# Fitting a nanobody to a fern dirigent protein

The surface this nanobody covers is a stretch of β-strands and bordering loops on a dirigent protein from *Adiantum capillus-veneris*, where aromatic and aliphatic side chains mingle with polar ones. The binder's CDR3 loop lies across the strands, with CDR1 and CDR2 mostly meeting the loops.

Target sequence: MPTSLEYYVHVGFALPSLGTLIAPIDSSGSTGTFGQTQLFAFNVTEGADPTSYSLGSMRGYTVQASSTADFHGVEVEVLTYDDGSLNGTISLQGLINAGTNEIAIVGGTGDFRSARGYAIITFLNSTATVALYHHQLFFL

Starting nanobody: QVQLVESGGGLVQPGGRLRLSCAASGFTFSYNPVQWYRQSPGTERELVAAIYRDDSSTDYGDSVKGRFTISRDNAKTTVYLEMNSLKPEDTATYYCSAFRHLFQYWGRGTQVTVSS

Predicted structure:
């Protein structure tokens, strides 16, 4: 198992890439997303260009769980990863907020069995319909 | 709190024009993708236009390309939808939407009616 990995995640804002599974608990107004649960399936590539080598997919969900003006999502992600040499899944979870993008590596399957560590998630840019994120995984 | 408020809807004749506004508050506006959707009774909401930072980062639904223009004024935290050459089939409630991370915020909508 390597000491680190990096890849790019292509976040589409519409179905079938991203969708609302559960509406906010208080949806009577035009504000607030508390309790909103978003389901996602994102393409993952070796390079920033969407046509670069496909490593797999990032599937999971995120729940808006901030009861104040602070922004916090509880996010669960399962990466299917195959670079032709390493093959398996990597399980990640943590809190996401506006300023800090670190989540835990909590396990894996295949070549990533018993994986532990952390991931640094960086927003790079966006088009009107797709955001690009960079992930750096550090295994312990 | 994040809030999105649409305005500028109304009654207009075919071939007319309208400008919709979406005023935003409660987040750092300039880096949030913003979309206009519309919905007629008995139909699903459909994407009309989307914008990221400026007019070089836009997208449009096929039925409105060339007639509608989305733009943003980050100093006013407002996104606009300029609608030209309006048709009866453009009649709908128009909704503004924005993302903060993966979470989607909606406005209450503004009615546009195009009738001869």
């Amino acid at each position: 198992m390597p000491t680190s990995l990096e890849y790019y995640v292509h976040v589409g804002f519409a179905l079938p890439s991203l969708g609302t599974l559960i509406a906010p608990i208080d949806s009577s107004g035009s504000t607030g997303t508390f309790g909103q649960t978003q389901l996602f399936a994102f393409n993952v590539t070796e390079g920033a260009d969407p046509t670069s080598y496909s490593l797999g997919s990032m599937r999971g969900y995120t729940v808006q769980a901030s009861s104040t003006a602070d922004f916090h999502g509880v996010e669960v992600e399962v990466l299917t990863y195959d670079d032709g040499s390493l093959n398996g899944t990597i399980s990640l979870q943590g809190l996401i907020n506006a300023g800090t993008n670190e989540i835990a590596i909590v396990g894996g399957t295949g070549d990533f069995r018993s994986a532990r560590g952390y991931a640094i998630i960086t927003f790079l840019n966006s088009t009107a319909t797709v955001a690009l994120y960079h992930h750096q995984l550090f295994f312990l | 709190q994040v809030q999105l408020v649409e305005s500028g809807g109304g009654l207009v004749q075919p071939g007319g024009r309208l400008r919709l506004s979406c005023a935003a508050s409660g987040f750092t506006f300039s880096y949030n993708p913003v979309q206009w959707y519309r919905q007629s009774p008995g139909t699903e909401r459909e994407l009309v236009a989307a914008i990221y930072r400026d007019d070089s980062s836009t997208d449009y639904g096929d039925s409105v390309k060339g007639r509608f223009t989305i733009s943003r004024d980050n100093a006013k935290t407002t996104v606009y939808l300029e609608m030209n050459s309006l048709k009866p089939e453009d009649t709908a409630t128009y909704y503004c939407s924005a993302f903060r991370h993966l979470f989607q915020y909606w406005g209450r909508g503004t009615q546009v009616t195009v009738s001869s």

All structures and effects on binding here are computed, not measured, and reflect a prediction model's judgment of the interface. Residues are numbered sequentially along each chain, without an antibody numbering scheme. Mutations are always in the binder, and each candidate is built from and compared with the best design so far.

## CDR3 and the flanking loops

Q: Pro33 in CDR1 rests on target Phe13, while Phe103 in CDR3 covers a patch including target Gln36, Thr62, Gln64 and Phe71. What does Pro33→Gln/Phe103→Leu do?

A: Predicted binding is sharply reduced, and the binder cannot be placed reliably. Losing proline's rigidity along with a broad aromatic contact may be responsible, but the two effects are not separated.

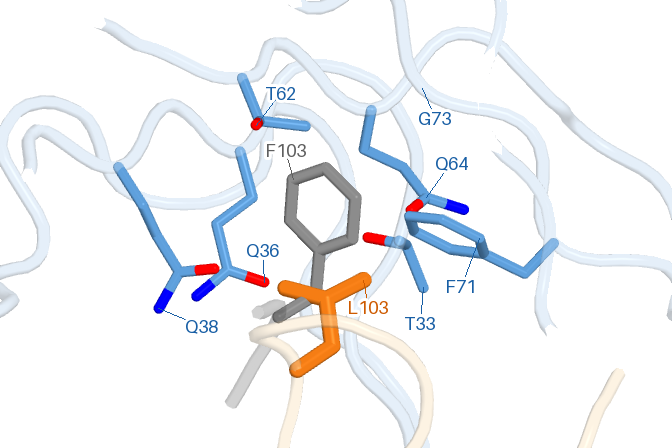
Phe103→Leu, with the old side chain gray, the new one orange, and target residues including Gln36, Gln64 and Phe71 blue. Dashes in these pictures mark polar contacts in a single prediction; the text counts only contacts that most of the models share.

Q: Arg53 in CDR2 has no stable target partner. How does Pro33→Gln/Arg53→Asn/Phe103→Leu fare?

A: It ranks far worse, again without a dependable pose. Replacing the arginine does not rescue the other two mutations.

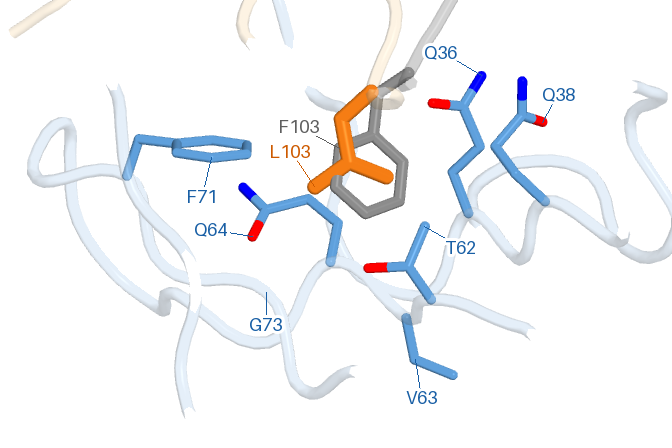
Phe103→Leu beside target Gln38, Thr62 and Phe71.

Q: In CDR3, Arg100 and His101 both touch target Phe71, and the histidine also meets target Ile96 and hydrogen-bonds to Glu75. What follows from Arg100→Phe/His101→Tyr?

A: Predicted binding is essentially unchanged, so neither is kept. Phe100 still touches target Phe71, while Tyr101 retains target Glu75 and Ile96 and trades Phe71 for Tyr133. The new residues seem to do much the same job.

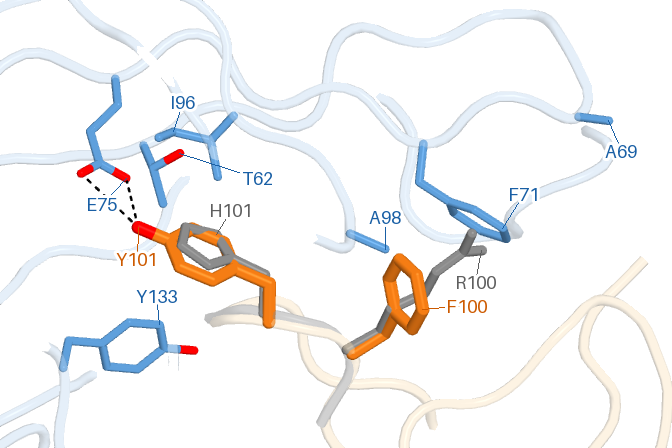
Arg100→Phe/His101→Tyr near target Phe71, Glu75 and Tyr133.

Q: Ala50 in CDR2 touches target Ala128. Next to Phe103 on its strand patch, the backbone of Gln104 hydrogen-bonds to target Gln36. What about Ala50→Ile/Phe103→His/Gln104→Lys?

A: The candidate underperforms badly in silico and has no trustworthy pose. A polar histidine may be a poor substitute for the phenyl ring, though any of the mutations could contribute.

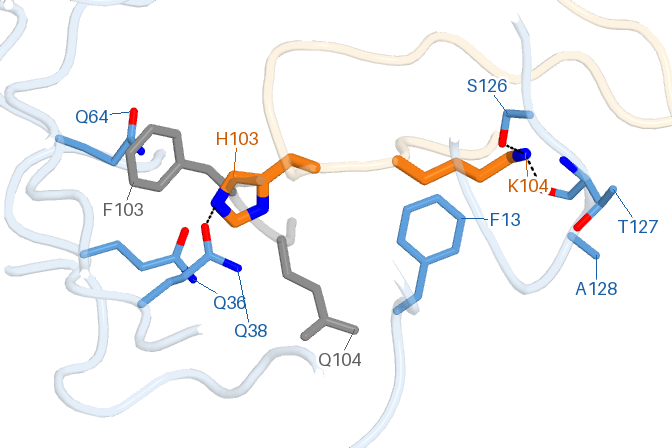
Phe103→His/Gln104→Lys with target Gln36, Gln38 and Gln64.

## The hydrophobic pocket and its surroundings

Q: Leu102 in CDR3 sits among target Leu18, Phe40, Phe42 and Thr62, its backbone bonded to Gln38. Ile51 in CDR2 grazes target Ala128. How does Ile51→Arg/Leu102→His rank?

A: Far worse, with the binder's placement uncertain. Burying histidine in a greasy pocket probably leaves its polar atoms unsatisfied, although the arginine may also matter.

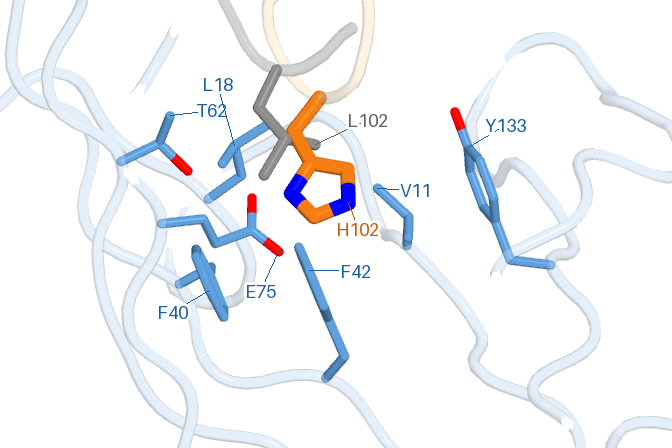
Leu102→His among target Leu18, Phe40 and Phe42.

Q: Phe99 in CDR3 lies against target Phe13 and Leu18. What happens when it changes along with the pocket and strand-patch residues, in Phe99→Ile/Leu102→Ile/Phe103→Leu?

A: The ranking holds about level, and the starting design stays. Ile102 preserves the pocket contacts, Ile99 keeps target Phe13, and Leu103 meets target Thr33, Gln36 and Phe71. New hydrogen bonds from binder Gln35 and Gln104 may offset the lost rings.

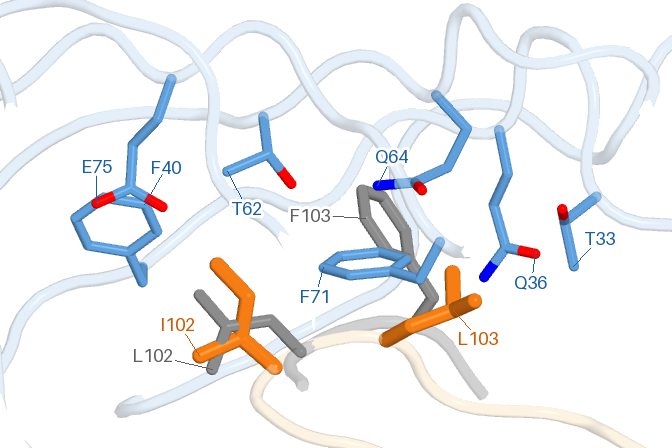
Leu102→Ile/Phe103→Leu near target Gln36, Phe40 and Phe71.

Q: Ser57 in CDR2 brushes target Ala128, and Leu102 occupies the pocket. What is the effect of Ser57→Gly/Leu102→Tyr?

A: Predicted binding is greatly reduced. Tyr102 additionally reaches target Val11 and Tyr133, but the pose shifts, pulling binder Phe99 off target Leu18 and binder Asp59 off target Thr129. The ring may be too large to fit without disturbing its neighbours.

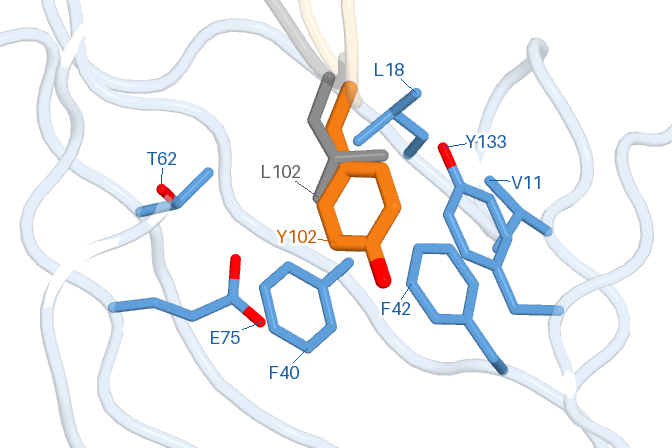
Leu102→Tyr among target Val11, Phe40 and Tyr133.

Q: In CDR3, Gln104 bonds through its backbone to target Gln36, and Tyr105 lies on target Gly32 and Thr33, hydrogen-bonding to the latter. Thr58 in CDR2 skims target Ala128. How does Thr58→Val/Gln104→Trp/Tyr105→Thr perform?

A: It underperforms in silico. In a shifted pose, Trp104 finds target Phe13, but the Gln36 bond is gone and Thr105 has no lasting contact. The new packing apparently fails to repay those losses.

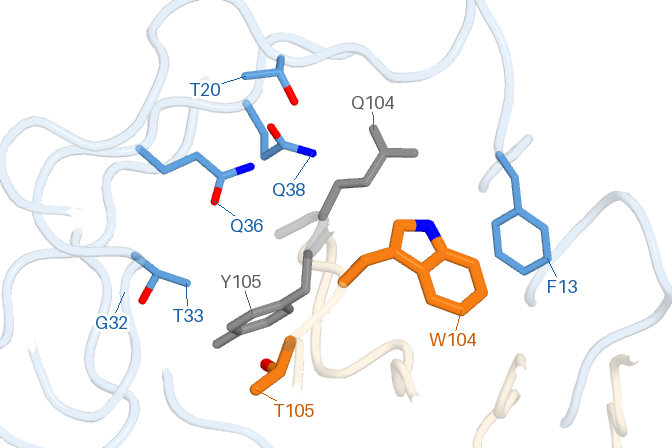
Gln104→Trp/Tyr105→Thr with target Phe13, Thr33 and Gln36.

## CDR2 and the edge of the site

Q: Tyr52 in CDR2 leans on target Ser126 and Thr127, while Leu102 and Phe103 hold the pocket and strand patch. What comes of Tyr52→Thr/Leu102→His/Phe103→Thr?

A: A far worse ranking, and no reliable complex. Making both hydrophobic CDR3 residues polar is a plausible cause, consistent with the earlier His102 candidate.

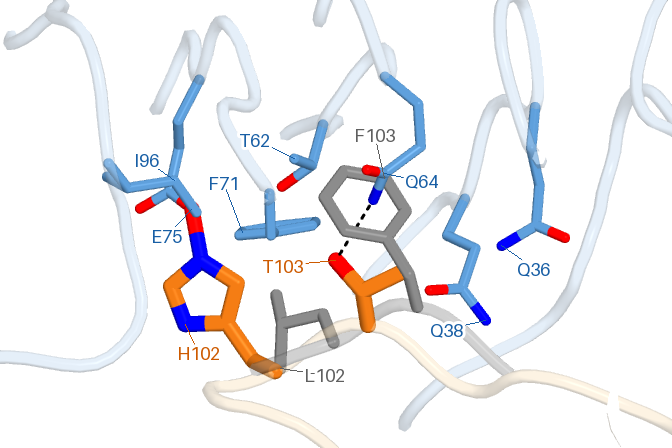
Leu102→His/Phe103→Thr near target Gln38, Thr62 and Phe71.

Q: Ala50 and, faintly, Ile51 touch target Ala128, and Gln104 bonds to target Gln36. Where does Ala50→Glu/Ile51→Trp/Gln104→Ile land?

A: It ranks far worse. The binder shifts, positions 50 and 51 leave the target, and Tyr52 loses target Ser126 and Thr127, while Ile104 meets target Phe13. Added bulk and charge may dislodge CDR2.

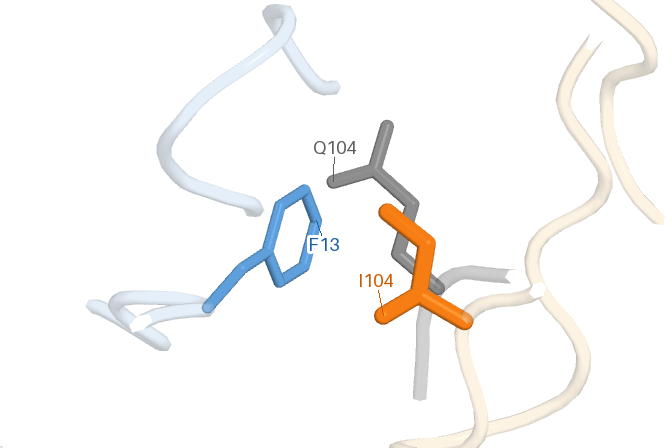
Gln104→Ile beside target Phe13, with the old binder laid onto the new pose.

Q: Tyr52 rests on target Ser126 and Thr127, Arg53 lacks a steady partner, and Phe99 contacts target Phe13 and Leu18. What does Tyr52→Gly/Arg53→Asn/Phe99→Trp do?

A: Predicted binding is improved, and all three mutations carry forward. Asn53 hydrogen-bonds to the backbone of target Ser126 through both its main chain and its side chain. Binder Ser57 gains target Thr127, and Trp99 keeps the phenylalanine's partners. Removing the tyrosine ring may let CDR2 approach closely enough to pair with the strand, though no mutation is tested alone.

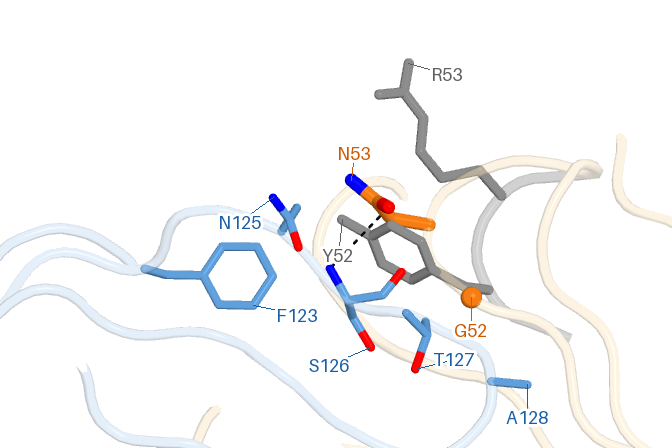
Tyr52→Gly/Arg53→Asn beside target Ser126, Thr127 and Ala128.

## CDR3 across the strands

Q: Ala50 lies near target Ala128, Trp99 on target Phe13 and Leu18, and His101 against target Phe71, Ile96 and Glu75. How does Ala50→Phe/Trp99→Val/His101→Phe compare?

A: It underperforms heavily in silico, leaving the pose unresolved. Phenylalanine's ring cannot supply the hydrogen bond to target Glu75, and valine offers much less surface than tryptophan. Either could matter, as could crowding at 50.

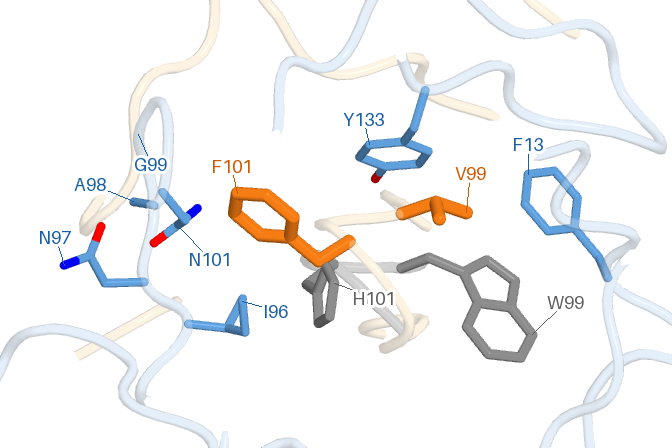
Trp99→Val/His101→Phe near target Phe13, Ile96 and Tyr133.

Q: Pro33 touches target Phe13, Arg100 touches target Phe71, and Phe103 spans the strand patch. What results from Pro33→Gln/Arg100→Gly/Phe103→Leu?

A: This candidate ranks better and becomes the best design so far. The pose shifts, and Leu103 reaches target Ile96 and Asn97 while retaining Gln64, Phe71 and Gly73. Gln33 keeps target Phe13 and bonds to the backbone of target Ala128.

The same mutations at 33 and 103 fared far worse in the starting design, so context matters. A flexible Gly100, the previously adopted mutations, or both may allow the new fit.

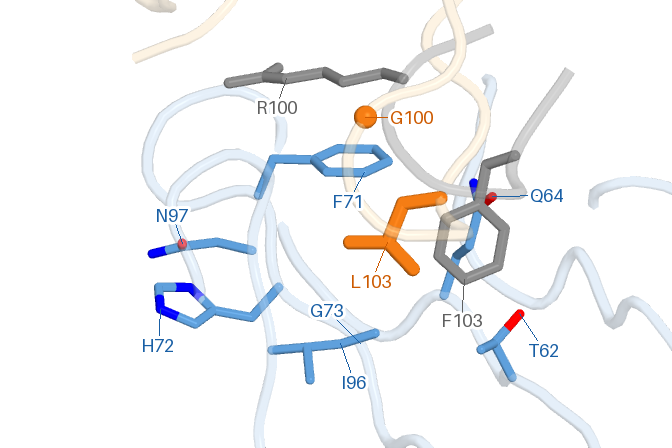
Arg100→Gly/Phe103→Leu with target Gln64, Ile96 and Asn97.

Q: Asn32 in CDR1 makes no persistent contact. His101 now bonds to target Glu75 and touches Ile96, Ala98 and Ile121. What about Asn32→Ser/His101→Tyr?

A: It outperforms the best design so far in silico, and both mutations are kept. Tyr101 retains the bond to target Glu75, packs against it and Tyr133, and adds a backbone hydrogen bond to Tyr133. Ser32 remains unengaged, so tyrosine seems the likelier contributor, although it brought no gain alongside Phe100 in the starting design.

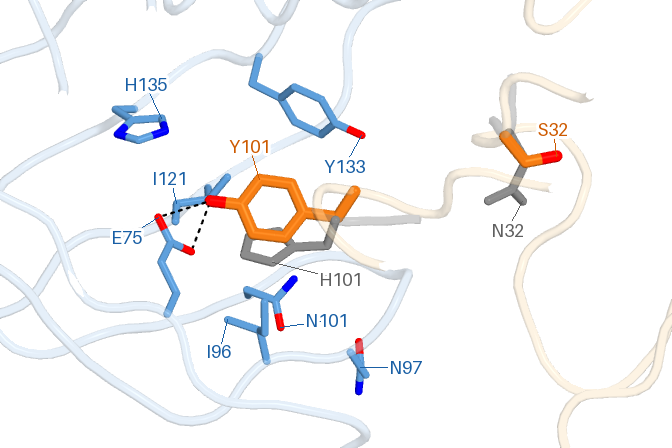
Asn32→Ser/His101→Tyr with target Glu75, Ile121 and Tyr133.

## The pocket and the rim

Q: Ser57 touches target Thr127 and bonds to the Ala128 backbone. Leu102 sits among target Val11, Phe40, Phe42 and Thr62, and Leu103 against target Gln64, His72, Ile96 and Asn97. How does Ser57→Gly/Leu102→Ile/Leu103→Tyr fare?

A: Predicted binding is strongly reduced. The binder shifts, and Tyr103 occupies the old phenylalanine patch, leaving target Ile96 and Asn97. Gly57 loses the serine's bond, and Ile102 loses target Val11 and Phe42. Tyrosine's new hydrogen bonds apparently cannot compensate.

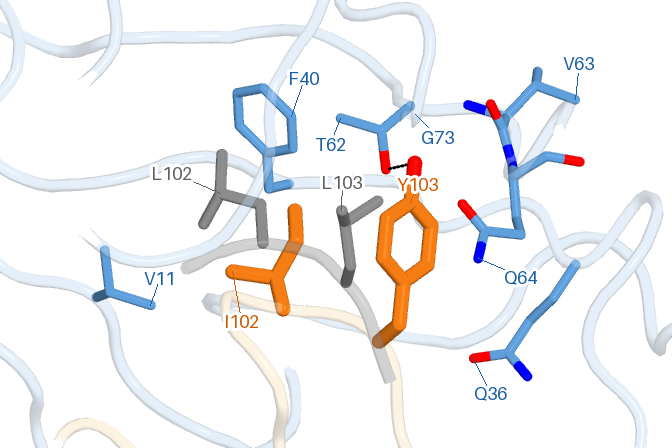
Leu102→Ile/Leu103→Tyr near target Phe40, Thr62 and Gln64.

Q: Phe27 in CDR1 contacts target Ala98, Ile51 grazes target Ala128, and Gly52 lightly meets target Ser126 through Ala128. What follows from Phe27→Met/Ile51→Thr/Gly52→Glu?

A: The ranking is far worse. Met27 and Thr51 are disengaged, and although Glu52 touches target Thr127 and Ala128, binder Asn53 and Ser57 lose their bonds to the target backbone. This supports the idea that a large side chain at 52 obstructs pairing.

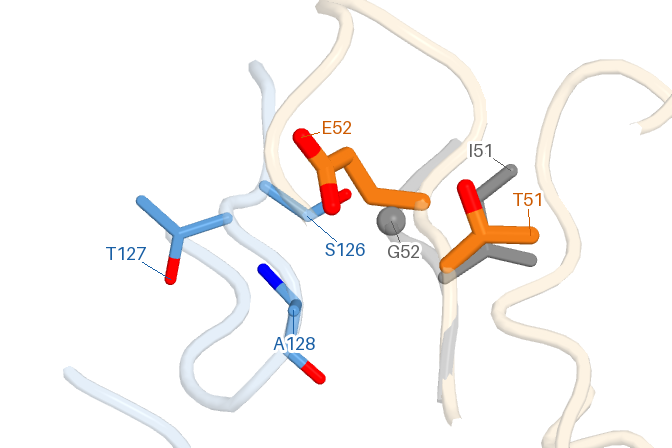
Ile51→Thr/Gly52→Glu beside target Ser126, Thr127 and Ala128.

Q: With Phe27 on target Ala98 and Leu102 in the pocket, what does Phe27→Tyr/Leu102→Ala do?

A: Predicted binding is reduced. Ala102 keeps the backbone bond to target Gln38 but packs only against Phe40, and Tyr27 loses target Ala98. An underfilled pocket is a likely cause.

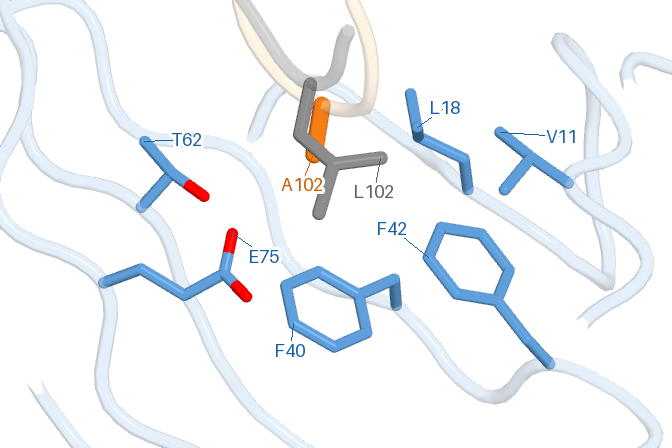
Leu102→Ala among target Val11, Phe40 and Phe42.

Q: Ser57 bonds to target Ala128, Thr58 brushes it, and Leu103 lies by target Ile96 and Asn97. How does Ser57→Tyr/Thr58→Ser/Leu103→Trp rank?

A: Far worse. Tyr57 loses the hydrogen bond, and Trp103 moves onto the old phenylalanine patch. As in the Tyr103 candidate, binder Trp99 loses target Gln38 and binder Tyr101 loses target Ile121. An aromatic at 103 may strain this arrangement, but both candidates also replace Ser57.

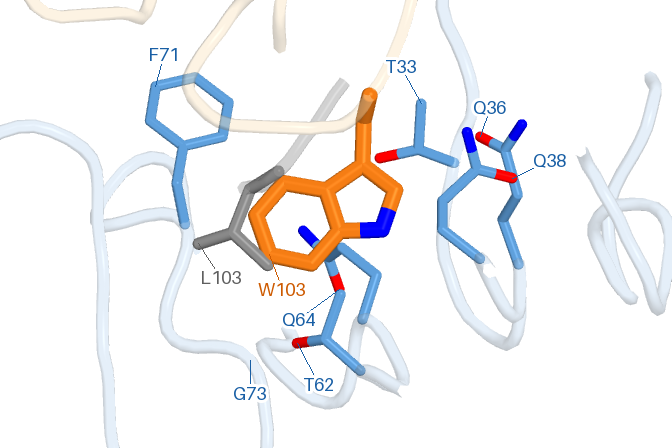
Leu103→Trp near target Gln36, Thr62 and Gln64.

## The whole interface

The best design overall ranks far better than the start and carries Asn32→Ser/Pro33→Gln/Tyr52→Gly/Arg53→Asn/Phe99→Trp/Arg100→Gly/His101→Tyr/Phe103→Leu.

Final nanobody: QVQLVESGGGLVQPGGRLRLSCAASGFTFSYSQVQWYRQSPGTERELVAAIGNDDSSTDYGDSVKGRFTISRDNAKTTVYLEMNSLKPEDTATYYCSAWGYLLQYWGRGTQVTVSS

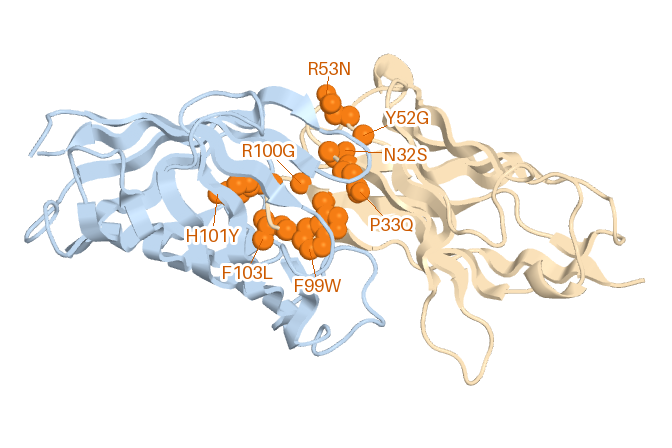
The final complex, with the target pale blue, the binder pale orange, and side chains that differ from the start as orange spheres.

Because the mutations come in groups, preferences at single positions are inferences. In CDR3, the predictions favor a medium aliphatic residue at 102, such as leucine, for the pocket at target Phe40 and Phe42. They favor tryptophan at 99 against target Phe13 and Leu18, and a ring at 101 that can hydrogen-bond to target Glu75. Leucine suits 103 in the company of Gly100, Gln33 and the remodelled CDR2.

At the rim, the predictions favor hydrogen bonds to the target's backbone: Gly52 appears to leave room for Asn53 to pair with target Ser126, while binder Gln33 and Ser57 hold target Ala128. They argue against histidine, tyrosine or alanine at 102 and bulky residues at 50. Once the rim bonds are in place, they also discourage a large side chain at 52, or replacing Ser57 while putting tyrosine or tryptophan at 103.